# Mutating a minibinder against a Dinghuibacter DUF4878 protein

The starting design is a 93-residue minibinder that lays two helices against a DUF4878 domain-containing protein from Dinghuibacter. Every structure and binding outcome here is a computational prediction, and none has been measured.

Target, possibly one domain of the protein: MRKYTYLLLALVAGLWSACHAPYAKPSDPTEAGRDFINATLKADYAIADGYILQDTLNQSTYRRYKQQYTSLPDAEKDSYAKASLVIYSVDKPSDSTAVIDFSNTYKNERSRVFLVRKGGEWWVDFAKMFTDTTSAK

Starting binder: DDDDDDEEEEEQERDQFQFPFNFFKYELKSIQKAFKNGDELSLEDLLALRDLLFQFIQYLKSSPSASSEIIQEAEEVYQELTKLIEKAAKKQQ

Modelled complex:
């Protein structure tokens, strides 16, 4: 008599689990960098936030960047969301570091994203684009 | 007219600094707006931002591809940010 009630609850719980598929970071640094950059273009902070190195400088600098993006007019945010990622190069100075030189089709703002492998995952050192003198040469 | 090719090459070289430079310009505008609106400004966060900008200016000065114009513009942002930090510090006294 109550068995159908428990079976129905189990089905609902299973559906909720199946509908909630968590994002998994790629093991390849180039794909990780693509995912991060695309997430920032689309304001997908459920993905983008998870990439940022957890030190104070990275977290505060990234928070300011998000505030800048959130403050943009809706039309400009829509233009960024429609933009395509353009990769000029991927450099892998070591097994635990990668640098992606890129732009997007909306603003043509060229930039670099720096990735580091830490604890078996790829992270973005967001603050490093402001301080790294090795690319100046 | 006949300088288009030179302008294109110079613009491509300057583009590598464009995003980080725009970040600081936008932050300055945001802080100016917050100050006009009477919003509370964290002095610690403003000082951290200025420290990052100082490091960026040192990065530009060490780069052979950074123009004197972008360096001068970044230093002007630094001076304006310093003025706003001083005003914010006095307002919180």
């Amino acid at each position: 008599m109550r068995k159908y009630t428990y079976l129905l609850l189990a089905l609902v719980a299973g559906l909720w689990s199946a509908c909630h598929a968590p994002y998994a970071k790629p093991s390849d640094p180039t794909e990780a960098g693509r995912d991060f950059i695309n997430a920032t273009l689309k304001a997908d902070y459920a993905i983008a936030d998870g990439y940022i190195l957890q030190d104070t400088l990275n977290q505060s600098t990234y928070r300011r960047y998000k505030q800048q993006y959130t403050s943009l007019p809706d039309a400009e945010k829509d233009s960024y969301a429609k933009a395509s990622l353009v990769i000029y190069s991927v450099d892998k100075p070591s097994d635990s570091t990668a640098v992606i030189d890129f732009s997007n089709t909306y603003k043509n703002e060229r930039s670099r994203v720096f990735l580091v492998r830490k604890g078996g995952e790829w992270w973005v050192d967001f603050a490093k684009m402001f301080t790294d003198t090795t690319s100046a040469k | 007219d006949d300088d288009d090719d030179d302008e294109e090459e110079e613009e491509q070289e300057r583009d590598q600094f464009q995003f980080p430079f725009n970040f600081f310009k936008y932050e300055l505008k945001s802080i100016q707006k917050a100050f006009k609106n009477g919003d509370e400004l964290s002095l610690e966060d403003l000082l951290a931002l200025r420290d990052l900008l100082f490091q960026f200016i040192q990065y530009l000065k060490s780069s052979p591809s950074a123009s004197s114009e972008i360096i001068q513009e970044a230093e002007e942002v630094y001076q304006e940010l310093t003025k706003l930090i001083e005003k914010a510090a006095k307002k919180q006294q």

Helix 1 of the binder meets the target's Arg64, Tyr65 and Gln68, while helix 2 runs past the target's Thr61 and the loop around Asp132. Both touch the target's Phe130. Each candidate mutates the incumbent, the best design so far.

## The two-helix face

The first candidate combines F24L, Y26I, E27D and Y59F. Phe24 rests on the target's Phe130, Tyr26 on Gln68 and Leu72, Glu27 forms a salt bridge with Arg64, and Tyr59 hydrogen-bonds to Arg112. It underperforms badly in silico, with no reliable pose. Shortening the acid or deleting the hydroxyl could break those polar links.

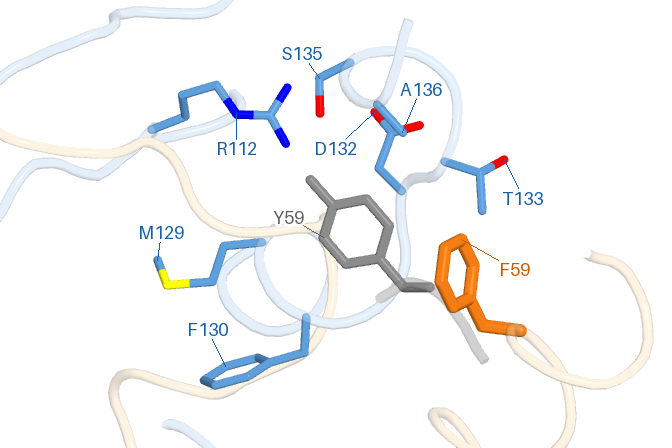
Y59F overlaid on the incumbent's pose, old side chain gray and new orange, with target residues including Arg112 and Asp132 in blue. Only one of the repeated predictions is pictured each time, with dashes for its possible hydrogen bonds; only those that persist from model to model count as bonds in the text.

Next come F19W, L46R, L52F and F56Y. Phe19 contacts the target's Tyr65, Ser111 and Met129, Leu46 grazes Arg64, and Leu52 and Phe56 lean on Phe130. The candidate underperforms by a wide margin and has no trustworthy placement. Larger side chains may crowd the face, and Arg46 may repel the target's Arg64.

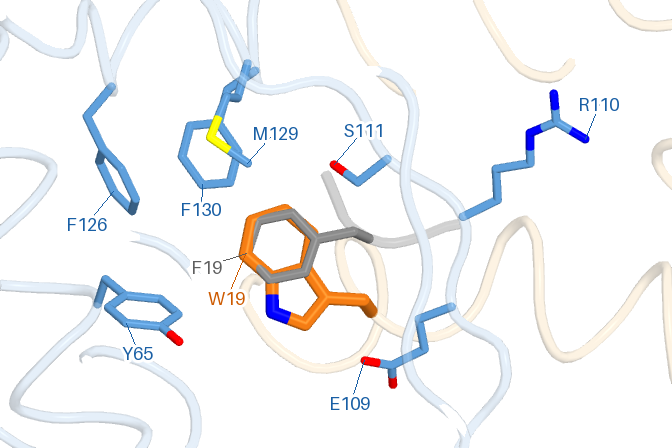
F19W near the target's Tyr65, Ser111 and Met129.

D15E, F23H, D45E and S62Q follow. Phe23 sits among the target's Thr61, Arg64, Tyr65, Gln68 and Phe130, Asp45 has a backbone hydrogen bond with Arg64, and Asp15 and Ser62 only brush the target. The result is again far below the incumbent, its pose uncertain. A polar histidine in Phe23's enclosed site is a plausible, unisolated cause.

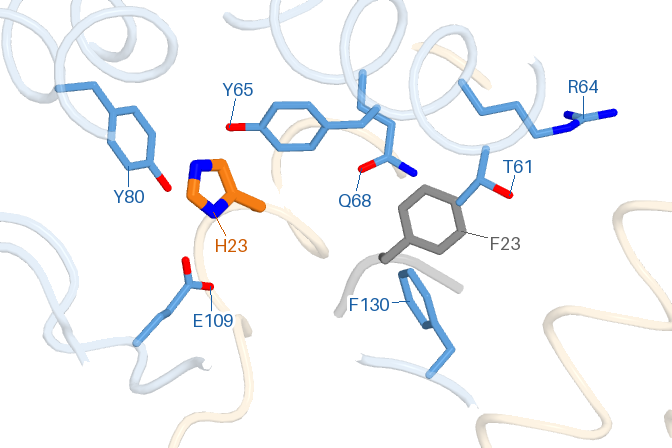
F23H overlaid on the incumbent's pose, among the target's Arg64, Tyr65 and Phe130.

Another candidate carries E7A, P20H, Y26I and E80Q. Pro20 touches the target's Phe130 and Tyr26 touches Gln68 and Leu72, while neither glutamate makes lasting contact. It greatly outperforms the incumbent in silico, and all four mutations carry forward.

His20 hydrogen-bonds to the target's Ser111 and Met129 backbone and lies against Met129 and Phe130. Ile26 keeps Gln68. The binder's Gln12 gains a hydrogen bond to Arg110, and its Phe19 shifts from Tyr65 and Met129 to Glu109. Removing a proline may also steady helix 1, although credit belongs to the set.

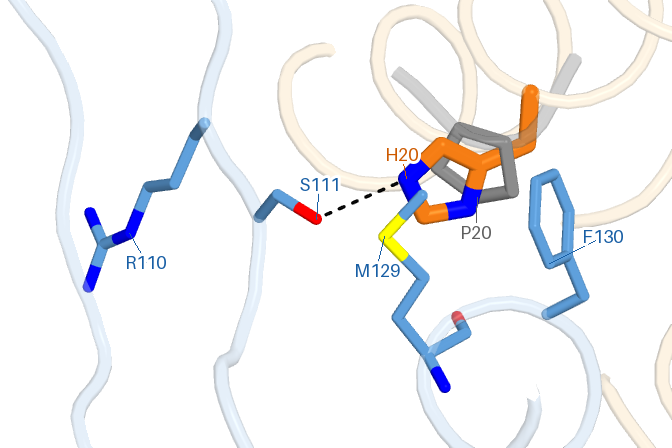
P20H beside the target's Ser111, Met129 and Phe130.

## Around the target's Thr56 to Gln68 helix

E44K reverses a charge that sits against the target's Thr56. Alone, it underperforms heavily, leaving no dependable pose. The threonine contact does not explain this, though a lysine may be unwelcome on a face presenting Arg63 and Arg64.

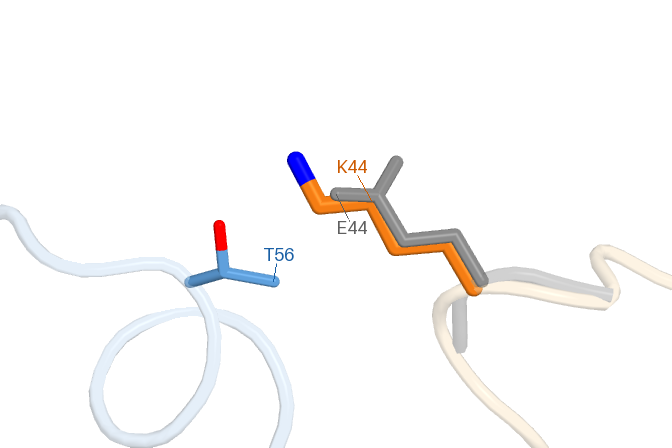
E44K overlaid on the incumbent's pose, next to the target's Thr56.

F23L, L49D, D51E and Y59F arrive together. Phe23 fills its site by the target's Tyr65 and Phe130, Leu49 lies along Arg64, Asp51 skims Leu57, and Tyr59 now rests on Thr131 through Thr133. This candidate falls far short in silico and cannot be placed reliably. Lost nonpolar packing at binder positions 23 and 49 could be responsible.

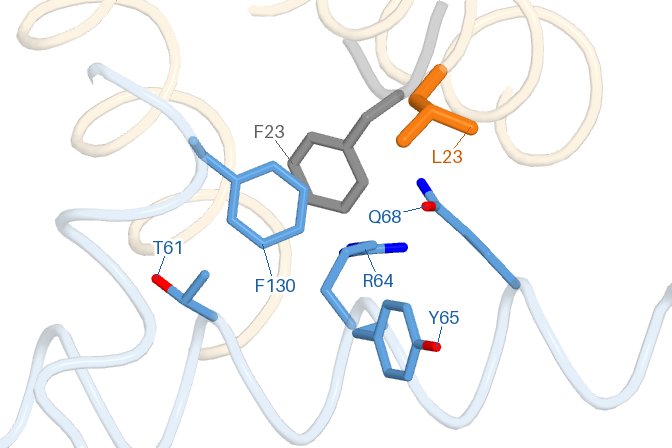
F23L with the target's Arg64, Tyr65, Gln68 and Phe130.

F23L and Y59F return with Q16H and D45E. Gln16 lightly touches the target's Arg110 through Arg112, and Asp45 now forms a salt bridge with Arg63. The set underperforms severely, with no convincing pose. Leucine may underfill Phe23's site, but both F23L candidates also carry Y59F, so the effects cannot be separated.

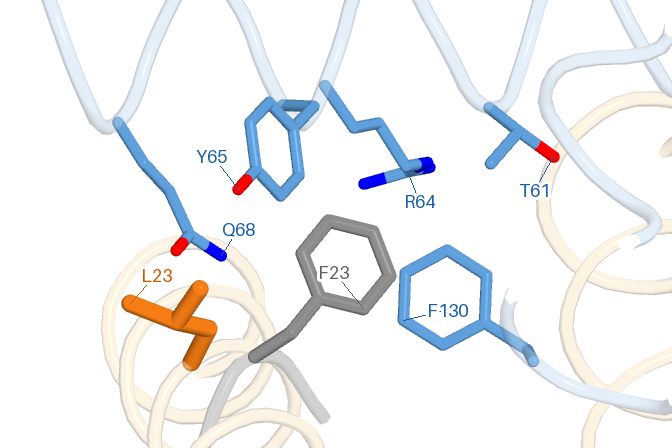
F23L overlaid on the incumbent's pose, near the target's Tyr65 and Phe130.

D45A, L46P, A48E and L49S all fall in helix 2. Asp45 pairs with the target's Arg63, Leu46 and Leu49 meet Arg64, and Ala48 just reaches Leu57 and Ser60. The incumbent far outperforms this candidate, whose placement is unresolved. The salt-bridging acid is gone, and proline probably distorts the helix.

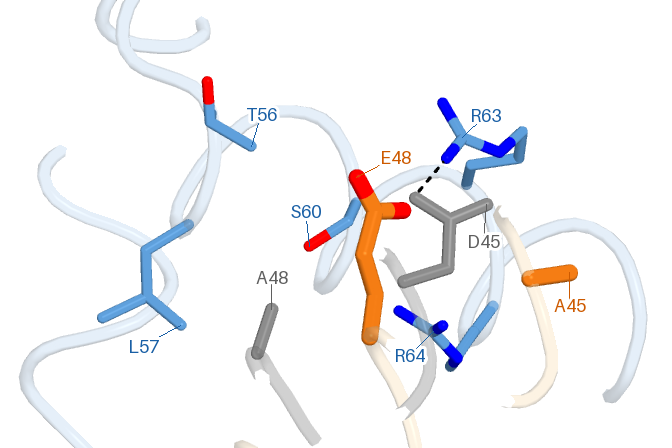
A48E and D45A facing the target's Leu57, Ser60 and Arg63.

L46W enlarges a residue that only grazes the target's Arg64. It underperforms sharply in silico and yields no credible pose. So slight a contact does not explain the drop; tryptophan may disturb the binder's own packing.

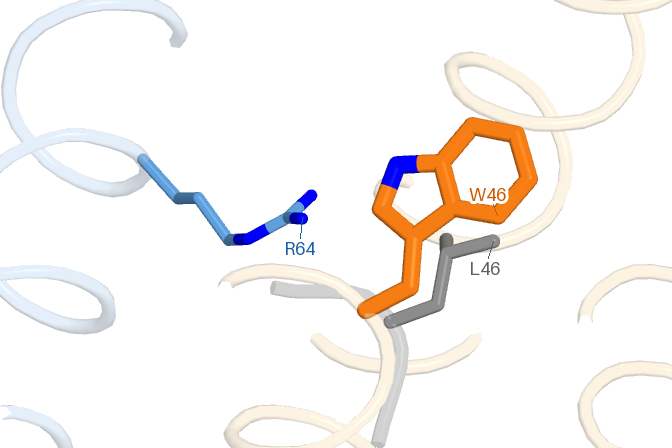
L46W beside the target's Arg64.

## The target's Glu109 loop and Phe130 patch

F19R replaces a ring resting on the target's Glu109. This mutation outperforms the incumbent and is kept. Arg19 retains that contact and adds a hydrogen bond to the target's Arg110 backbone, although the binder's His20 loses its bond to Ser111. A long, positive hydrogen-bond donor probably suits this polar loop better than a ring, even without a modelled salt bridge.

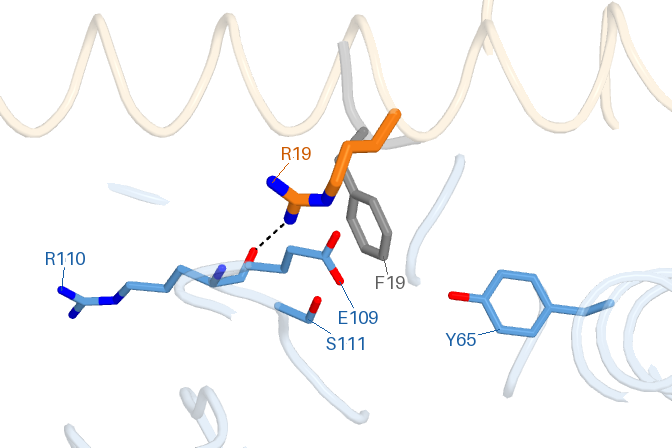
F19R with the target's Glu109, Arg110 and Ser111.

The next candidate has E27R, A48F, L49Y and L52Q. Glu27 bonds to the target's Arg64 and Gln68, Ala48 sits close to Leu57, Leu49 touches Arg64, and Leu52 nestles among Leu57, Thr61, Ala127 and Phe130. It underperforms by a long way, without a settled pose. Likely liabilities include arginine facing arginine and a polar amide in a largely hydrophobic site.

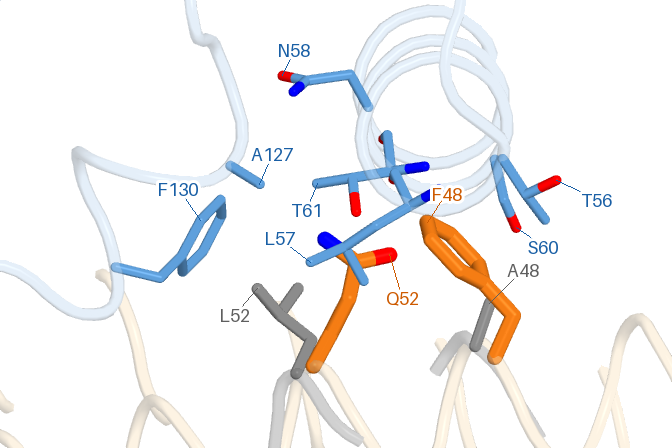
L52Q and A48F overlaid on the incumbent's pose, by the target's Leu57, Ala127 and Phe130.

H20L, D51Y, F56N and Y59H are tried together. His20 contacts the target's Phe130, Asp51 brushes Leu57, Phe56 brushes Phe130 and Thr131, and Tyr59 hydrogen-bonds to Ser135 and the Asp132 backbone. In silico the set does much worse, and its pose is unreliable. Histidine may be too short to replace tyrosine's bonds, and asparagine may weaken the binder's core.

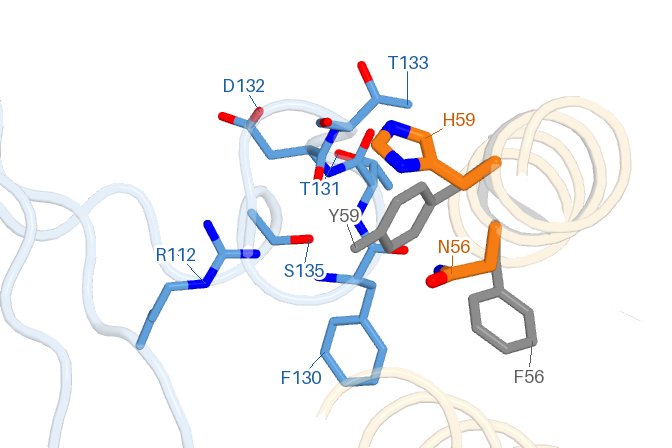
Y59H and F56N overlaid on the incumbent's pose, near the target's Phe130, Asp132 and Ser135.

Y59R changes that same tyrosine, which lies along the target's Thr131 through Thr133. The candidate outperforms the incumbent and takes its place. Arg59 gives up the Ser135 bond but hydrogen-bonds to the backbone of the target's Met129, Phe130 and Asp132, while lying against Phe130 through Thr133. Its guanidinium probably suits the carbonyls exposed at this helix end, which phenylalanine cannot hydrogen-bond to and histidine may not reach.

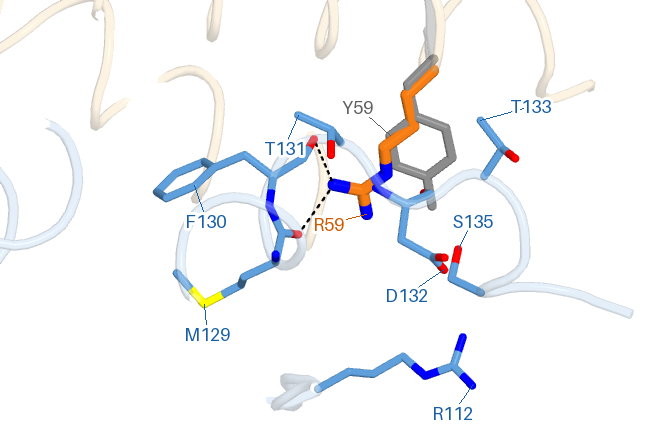
Y59R against the target's Met129, Phe130 and Asp132.

## The interface rim

E13S, Q16Y, F24V and E44N come next. Glu13 skims the target's Ser135 and Ala136, Gln16 hydrogen-bonds to the Arg110 backbone, Phe24 covers Phe130, and Glu44 touches Thr56. The combination strongly underperforms, with no secure placement. Losing the amide, the ring or the negative charge could each contribute.

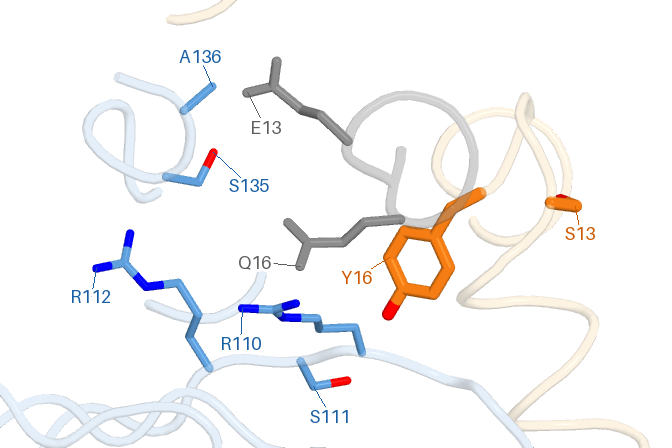
Q16Y and E13S overlaid on the incumbent's pose, near the target's Arg110, Ser135 and Ala136.

Q55L alters a residue resting on the target's Thr131. It performs about level with the incumbent and is not kept. Leu55 makes the same contact, suggesting the amide is dispensable, and the binder's Glu44 gains a hydrogen bond to Thr56 without evident benefit.

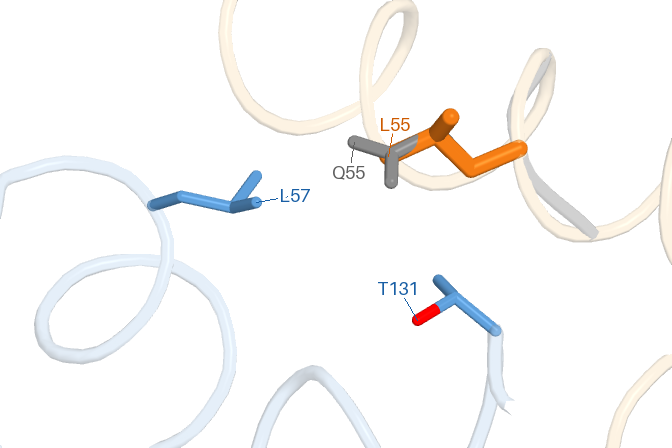
Q55L with the target's Leu57 and Thr131.

D15K flips the charge of a residue with no persistent target contact. It ties with the incumbent in silico and is not adopted. Lys15 also stays clear, and the binder's Gln12 loses its bond to the target's Arg110 at little apparent cost.

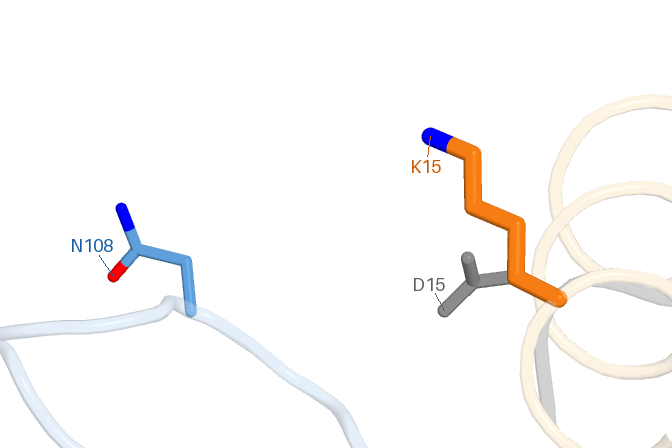
D15K near the target's Asn108.

## What this target wants

The best design carries E7A, F19R, P20H, Y26I, Y59R and E80Q. It far outperforms the start in silico, and its predicted interface is confident.

Final binder: DDDDDDAEEEEQERDQFQRHFNFFKIELKSIQKAFKNGDELSLEDLLALRDLLFQFIQRLKSSPSASSEIIQEAEEVYQQLTKLIEKAAKKQQ

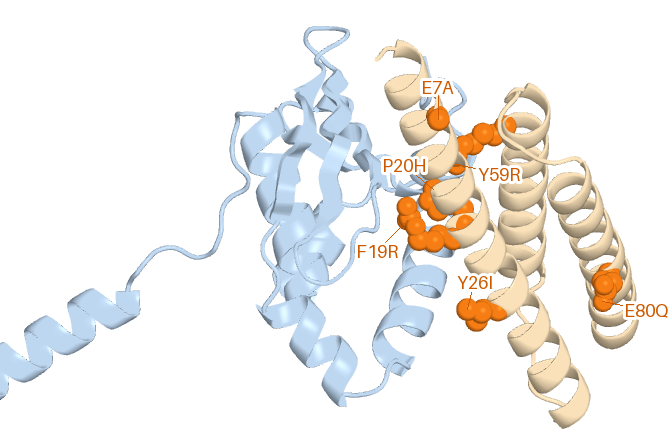
The final complex, target pale blue and binder pale orange, with side chains that differ from the start as orange spheres.

The predictions favor a nonpolar center around the target's Phe130, made by the binder's aromatic Phe23 and Phe24 and aliphatic Leu52, with His20 alongside and Leu49 on the target's Arg64. Support for these comes from contacts and grouped mutations. The clearest individual gains are arginines at binder positions 19 and 59, where long side chains donate hydrogen bonds to the target's backbone.

Along the target's Thr56 to Gln68 helix, the predictions favor acids: binder Glu27 opposite Arg64, Asp45 opposite Arg63, and Glu44 near Thr56. They disfavor lysine at binder position 44 and tryptophan at 46 and, less certainly, smaller or more polar replacements for the central Phe23, Phe24 and Leu52. Binder positions 15 and 55 tolerate the changes tried, with no predicted gain.